Biochemist: The target is an SRPBCC family protein from Bacteroidota, and the binder is a nanobody. Both chains are numbered sequentially from their first residue.
Target sequence: MNAPIDVVFAIVTNNQDWHYRSSLDDLEIIRTQGDIEEWEETANGVTIRFKTLEKIPHSFYSFKMDSKMFTGEWQATFEPEEGGKTLFTATEKIEYKNLIYRLVGYAFMDLNKFMTIYQEELTARIELEKTKAK
Starting nanobody: QVQLVETGGGLVQAGGSLRLSCAASGNISGIRNMGWFRQAPGKQRELVAAILEGGGIVYADSVKGRFTISRDNTKGSVYLQMNSLKPEDTAVYYCAASSYDEESPRSTYWGRGTQVTVSS
Every structure and outcome we discuss is computed, not measured, so real binding could turn out differently. The first step edits V to T at position 58 in CDR2 and T to D at position 108 in CDR3. What do the old residues touch, and how does the pair fare?

Structural biologist: The binder's V58 only grazes the target's I100. T108 does much more: its side chain hydrogen-bonds to the backbone of F108 and to D110, it packs against F108, and its own backbone hydrogen-bonds to D110. With both edits in place, the modelled interface deteriorates badly, and the starting design stays the baseline. The model finds no reliable placement, so there are no new contacts to read. One likely factor is charge, since D108 would put an acid beside the target's own acid, D110.

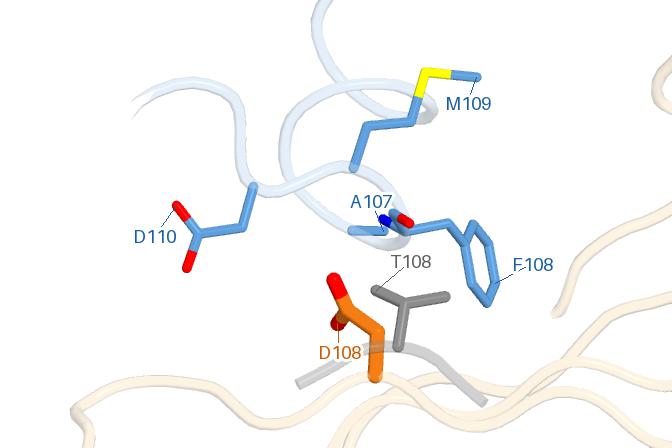
Close-up of the edit T to D at position 108, with the old side chain in gray, the new one in orange and target residues A107, F108, M109 and D110 in blue. The close-ups each come from a single predicted structure, whose polar contacts are dashed; only those that persist from model to model count as bonds in the text.

Biochemist: The next step edits N to K at position 33 in CDR1 and L to F at position 52 in CDR2. What is there to disturb?

Structural biologist: In the baseline, N33 packs on the target's A107 and F108, while L52 sits at the edge of L103, A107 and F108 with only slight contact. The double edit brings a large predicted loss, so the baseline is unchanged. Again the binder has no dependable position on the target. K33 would bring a long, charged side chain to a largely nonpolar patch, which may be part of the trouble, but the two edits can't be separated.

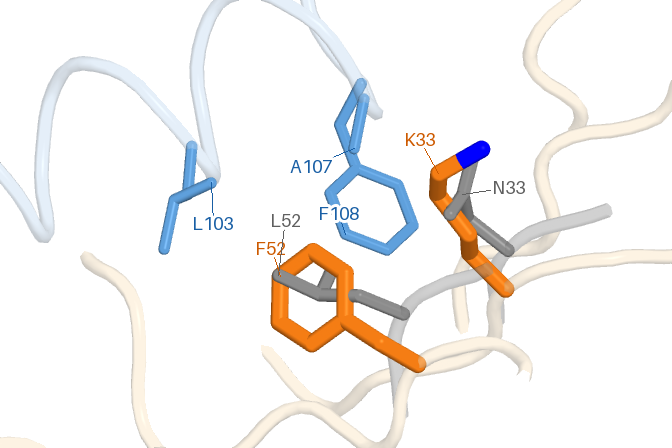
Close-up of the edits N to K at position 33 and L to F at position 52, with target residues L103, A107 and F108.

Biochemist: Now position 58 goes from V to E, and position 108 from T to G. The old contacts are those of the first step: V58 brushing I100, and T108 bonded to F108 and D110. Does the interface survive?

Structural biologist: It is predicted to bind far more weakly than the baseline, which stays in place. No trustworthy pose emerges, so the new residues can't be assigned contacts. Glycine has no side chain, so the side-chain hydrogen bonds and packing of T108 can't be kept, a plausible contributor. E58 would also set a charge near the hydrophobic I100, and the step doesn't show which edit costs more.

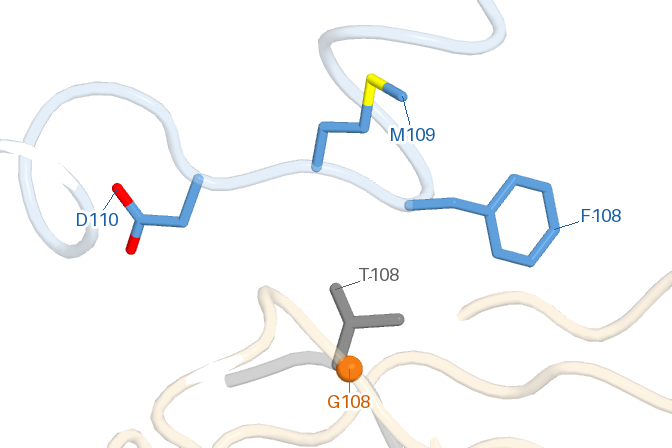
Close-up of the edit T to G at position 108, with target residues F108, M109 and D110.

Biochemist: This step stays within CDR3: P to F at position 105 and R to L at position 106. What do P105 and R106 contribute beforehand?

Structural biologist: P105 has no lasting contact with the target. R106 uses its side chain to hydrogen-bond to the backbone of the target's Y106. With both edits, the modelled interface improves, and the pair becomes the new baseline. F105 now packs on N112, K113 and T116. L106 packs on A107, F108 and D110, and its backbone hydrogen-bonds to D110. Nearby, N33 gains a side-chain hydrogen bond to the backbone of A107, and S98 now packs on F108. The likely reason is that two hydrophobic side chains cover more of the target than P and R did, though the gain belongs to the pair.

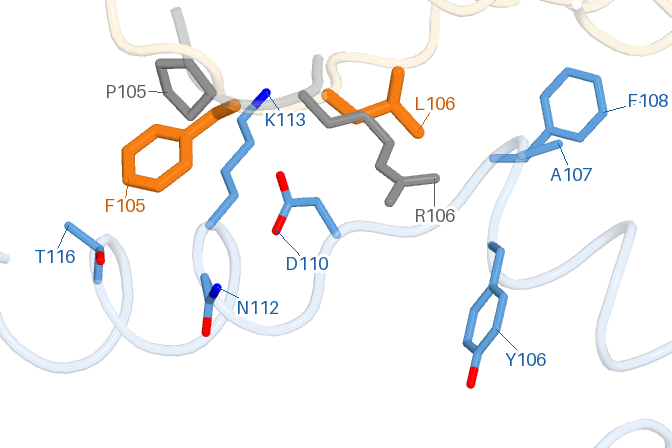
Close-up of the edits P to F at position 105 and R to L at position 106, with target residues Y106, A107, F108, D110, N112, K113 and T116.

Biochemist: Starting from that baseline, the next step edits A to V at position 97 and L to M at position 106. A97 lightly touches F108, and L106 has the contacts you just listed. Is M a fair substitute for L?

Structural biologist: Not in this pairing: there is a plain predicted loss, and the baseline holds. V97 still only skims F108. M106 keeps just slight contact with D110 and K113, without the packing or the backbone hydrogen bond of L106. S98 also stops packing on F108, and F105 keeps K113 but loses N112 and T116. Both L and M are hydrophobic, so the difference may lie in shape and fit, although V97 could share the blame.

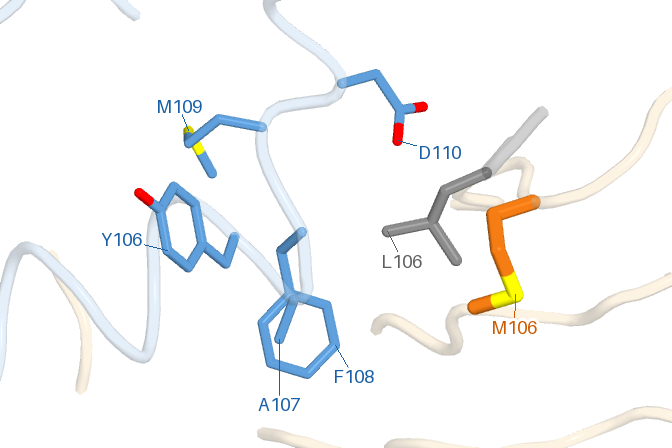
Close-up of the edit L to M at position 106, with target residues Y106, A107, F108, M109 and D110.

Biochemist: Two CDR1 edits come next, N to D at position 33 and G to E at position 35. N33 now hydrogen-bonds to the backbone of A107 and packs on A107 and F108, while G35 makes light contact with F108. What changes?

Structural biologist: The modelled interface deteriorates severely, so neither edit is kept. The prediction gives no firm placement for the binder, and the contacts of D33 and E35 remain unknown. Both edits add negative charge near the nonpolar A107 and F108, which probably suits that surface poorly. Which acid does more harm is not resolved.

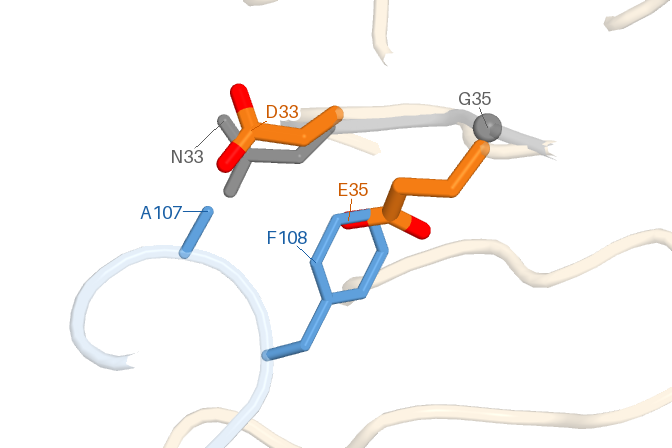
Close-up of the edits N to D at position 33 and G to E at position 35, laid onto the earlier design's pose, with target residues A107 and F108.

Biochemist: Back to CDR3, with F to H at position 105 and S to N at position 107. F105 packs on N112, K113 and T116, and S107 hydrogen-bonds to K113. Can H and N hold that ground?

Structural biologist: Only partly. The variant is predicted to bind more weakly than the baseline, which is retained. N107 keeps the hydrogen bond to K113, but H105 loses all the packing of F105 and merely touches D110. Elsewhere, L106 gives up A107 and picks up M109, and E46 adds packing on K68. The smaller, more polar ring of H is a reasonable explanation for the lost packing, though N107 came along with it.

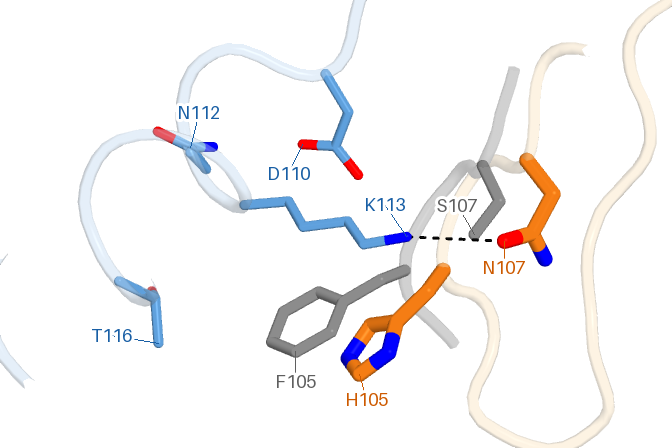
Close-up of the edits F to H at position 105 and S to N at position 107, with target residues D110, N112, K113 and T116.

Biochemist: The next step edits A to L at position 97 and T to M at position 108. In the current baseline A97 grazes F108, while T108 packs on F108 and hydrogen-bonds to its backbone. Would more hydrophobic bulk help?

Structural biologist: The prediction says otherwise, with a large loss and no change of baseline. The modelled complex is too uncertain to give contacts for L97 or M108. M has no hydroxyl group, so it can't replace the side-chain hydrogen bond of T108, which may explain some of the loss. The added size at position 97 could matter too.

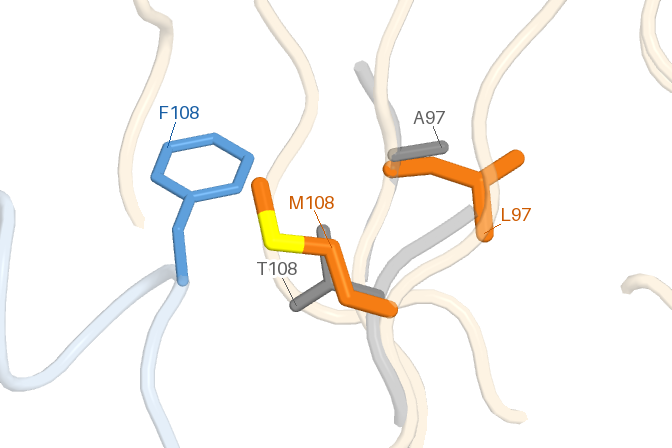
Close-up of the edits T to M at position 108 and A to L at position 97, with target residue F108.

Biochemist: Here N becomes W at position 33 and F becomes M at position 105. N33 is bonded to and packed against A107 and also packs on F108; F105 lies on N112, K113 and T116. How do these swaps do?

Structural biologist: They are predicted to weaken binding sharply, and the baseline stands. There is no credible pose from which to read W33 or M105. W is much larger than N and may not fit where N33 sits against A107 and F108. M105 also gives up an aromatic ring, so the step leaves the cause shared.

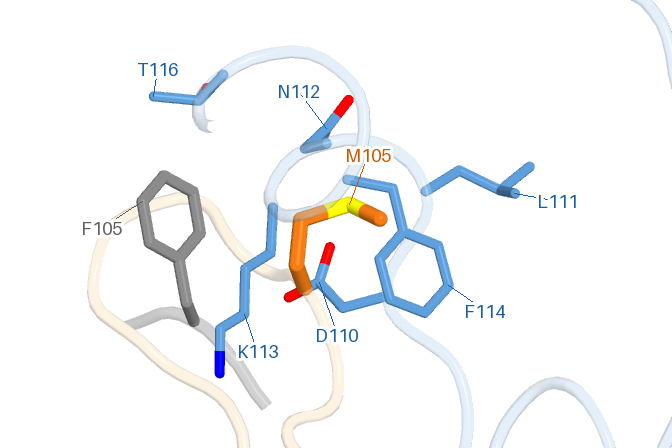
Close-up of the edit F to M at position 105, laid onto the earlier design's pose, with target residues D110, L111, N112, K113, F114 and T116.

Biochemist: Position 105 is edited again, F to L, together with S to R at position 107. The old contacts are the packing of F105 on N112, K113 and T116, and the hydrogen bond from S107 to K113. What follows?

Structural biologist: A predicted loss, clear but not among the largest, so the baseline remains. L105 packs on K113 alone. R107 sits close to K113 with the same positive charge, and S98 no longer packs on F108. The binder's D101 does form a new salt bridge with K113, yet that doesn't rescue the result. Repulsion between R107 and K113 is a likely cost, alongside the reduced packing at position 105.

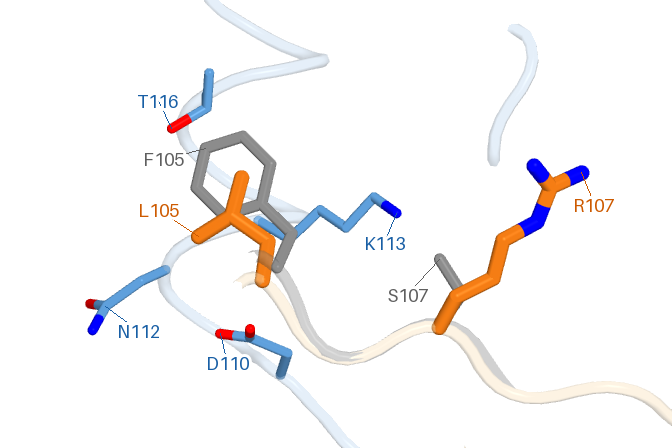
Close-up of the edits F to L at position 105 and S to R at position 107, with target residues D110, N112, K113 and T116.

Biochemist: Next, L to R at position 52 and L to N at position 106. L52 has slight contact with L103 and A107; L106 packs on A107, F108 and D110 and has its backbone hydrogen bond to D110. Does polarity work at either place?

Structural biologist: Together, these edits cause a severe predicted deterioration, and the baseline is untouched. The binder can't be placed with any assurance, so the new contacts stay unknown. R52 would bring charge toward nonpolar L103 and A107, and N106 would replace a hydrophobic side chain with a polar one. Either could plausibly hurt, and nothing here isolates them.

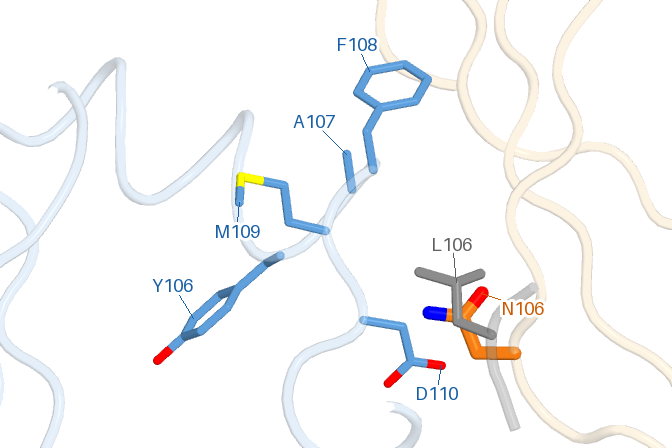
Close-up of the edit L to N at position 106, with target residues Y106, A107, F108, M109 and D110.

Biochemist: This step edits M to V at position 34 and L to W at position 106. M34 has marginal contact with F108, and L106 is the well-packed residue we know. Could a large aromatic do better there?

Structural biologist: Not as modelled. The predicted loss is large, the baseline stays, and the pose is too unsure to show where W106 or V34 would go. W is hydrophobic like L but far bulkier, so crowding is a fair suspicion. The M34 edit is a smaller change at a lightly used position, but its share can't be ruled out.

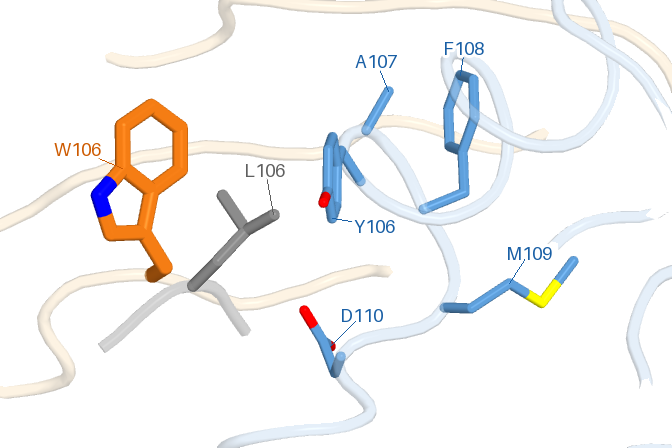
Close-up of the edit L to W at position 106, with target residues Y106, A107, F108, M109 and D110.

Biochemist: Now A to Y at position 97 and T to F at position 108. A97 still only grazes F108, and T108 both packs on F108 and hydrogen-bonds to its backbone. What do two aromatic rings bring?

Structural biologist: A drastic predicted loss, leaving the baseline as it was. No settled arrangement appears, so any contact by Y97 or F108 of the binder would be guesswork. Like M in the earlier step, F lacks the hydroxyl that T108 uses, a likely handicap. Y97 is also much larger than A.

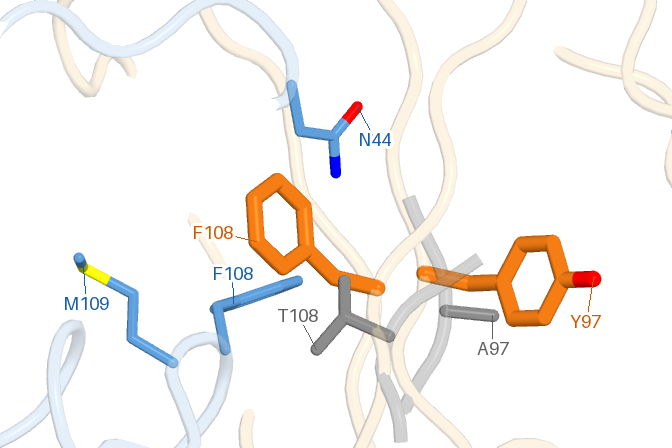
Close-up of the edits T to F at position 108 and A to Y at position 97, with target residues N44, F108 and M109.

Biochemist: The next edits are G to N at position 35 and Y to F at position 59. G35 touches F108 lightly, and Y59 touches I100 just as lightly. With so little contact at stake, does the step matter?

Structural biologist: It matters a great deal in the prediction: the modelled interface deteriorates heavily, and the baseline is kept. The old contacts are too slight to explain a drop of that size, and the model offers no reliable new ones. N35 adds a side chain where G has none, which might disturb the packing nearby, but that remains a guess.

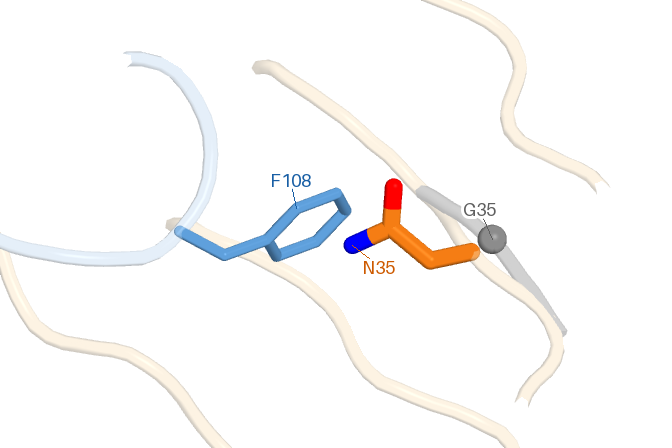
Close-up of the edit G to N at position 35, laid onto the earlier design's pose, with target residue F108.

Biochemist: L52 is edited to F once more, this time with S to K at position 107. L52 has its slight contact with L103 and A107, and S107 its hydrogen bond to K113. Does F52 find a use?

Structural biologist: It does find contacts, packing on L103 and A107, and V58 now packs on I100. Even so, the variant is predicted to bind more weakly, by a plain margin, and the baseline holds. K107 faces the like-charged K113 in place of a hydrogen bond. S98 loses F108, and F105 loses N112 and T116. The clash of charges at K113 probably outweighs the added packing, though the edits were not tested apart.

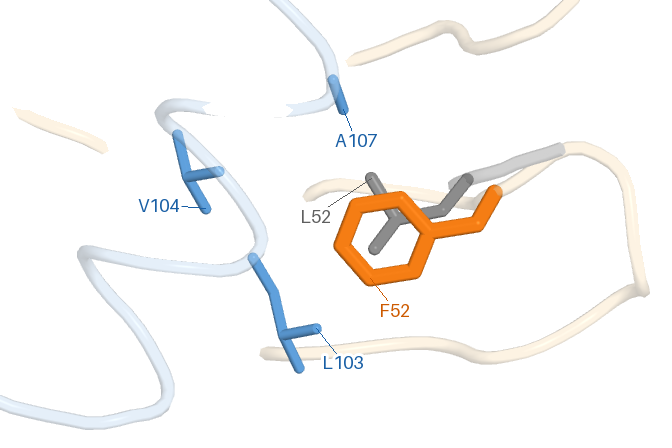
Close-up of the edit L to F at position 52, with target residues L103, V104 and A107.

Biochemist: Two acids are next, N to D at position 33 and S to D at position 98. Both old side chains hydrogen-bond to the backbone of A107; N33 also packs on A107 and F108, and S98 on F108. What is the result?

Structural biologist: A very large predicted loss, so the baseline is unchanged. No pose is secure enough to show what D33 and D98 touch. Putting two negative charges close together against a mostly nonpolar patch is a likely problem. D33 has now failed in two different pairings, yet never alone.

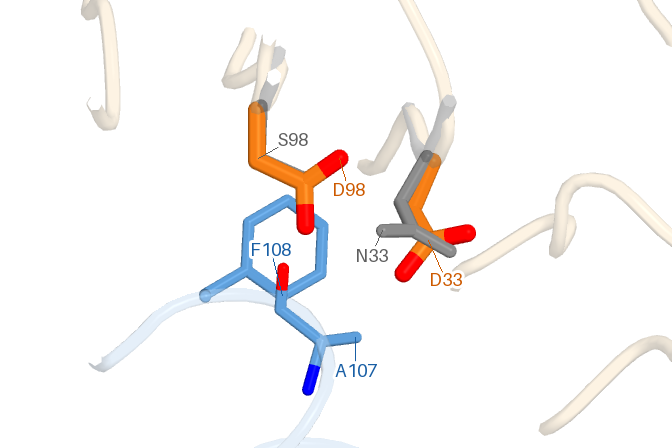
Close-up of the edits N to D at position 33 and S to D at position 98, laid onto the earlier design's pose, with target residues A107 and F108.

Biochemist: This step edits E to D at position 53 in CDR2 and E to R at position 103 in CDR3. Neither old residue has a lasting contact with the target. Is there anything to gain or lose?

Structural biologist: There is a predicted gain, and both edits enter the baseline. R103 forms a salt bridge with the target's E120, while D53 remains without steady contact. F105 no longer packs on N112 but keeps K113 and T116. Swapping an acid for a base opposite E120 is the likely source of the improvement, although E53D was never separated from it.

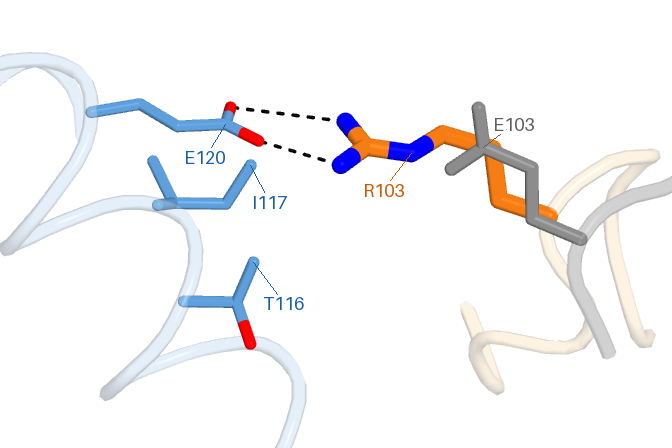
Close-up of the edit E to R at position 103, with target residues T116, I117 and E120.

Biochemist: That was the last step. Which design is the overall best?

Structural biologist: The current baseline, which carries P105F, R106L, E53D and E103R. It shows a large predicted gain over the starting design, and its modelled interface is held with moderate confidence.
Final nanobody: QVQLVETGGGLVQAGGSLRLSCAASGNISGIRNMGWFRQAPGKQRELVAAILDGGGIVYADSVKGRFTISRDNTKGSVYLQMNSLKPEDTAVYYCAASSYDERSFLSTYWGRGTQVTVSS

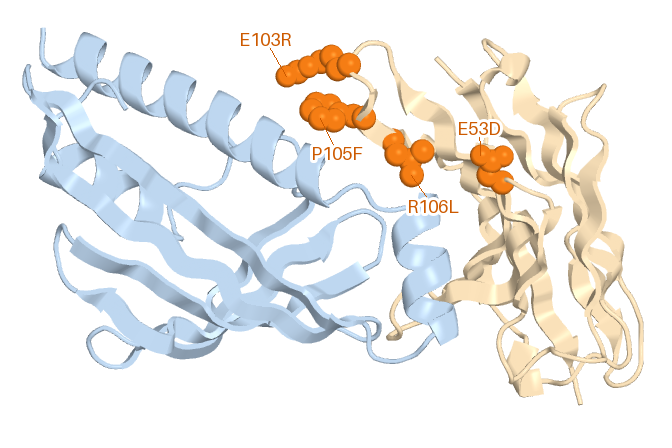
The whole final complex, with the target in pale blue, the binder in pale orange and the side chains that differ from the start as orange spheres.

Biochemist: What, then, does this target want from a binder?

Structural biologist: The predictions favor a CDR3 that covers the stretch from A107 to T116 and reaches E120. At position 105 they favor F, which packs on K113 and T116; H, L and M all came with losses, each alongside another edit. At 106 they favor L; M, N and W fared worse, so neither polarity nor simply more bulk looks promising. Position 108 seems to need T, with its hydrogen bond to the backbone of F108: D, G, M and F each accompanied a large loss.

Biochemist: And the charges and smaller residues?

Structural biologist: Near K113, keep S at position 107 and avoid R or K. N there preserved the hydrogen bond, but in a weaker design. Opposite E120, a positive residue at 103 looks favorable. N33 and S98 suit the A107 and F108 patch as small polar residues; K, D and W at 33, and D at 98, appeared only in much weaker designs. Small residues also look safest at 35 and 97. At 52, avoid R, while F remains unresolved.

Biochemist: Does the framework take part?

Structural biologist: In the model, yes. F37 and L47 pack on V104, Q44 and R45 hold T47, N44 and G45, and E46 pairs with K68. None of these was edited, so keeping them is the cautious choice, not a tested rule.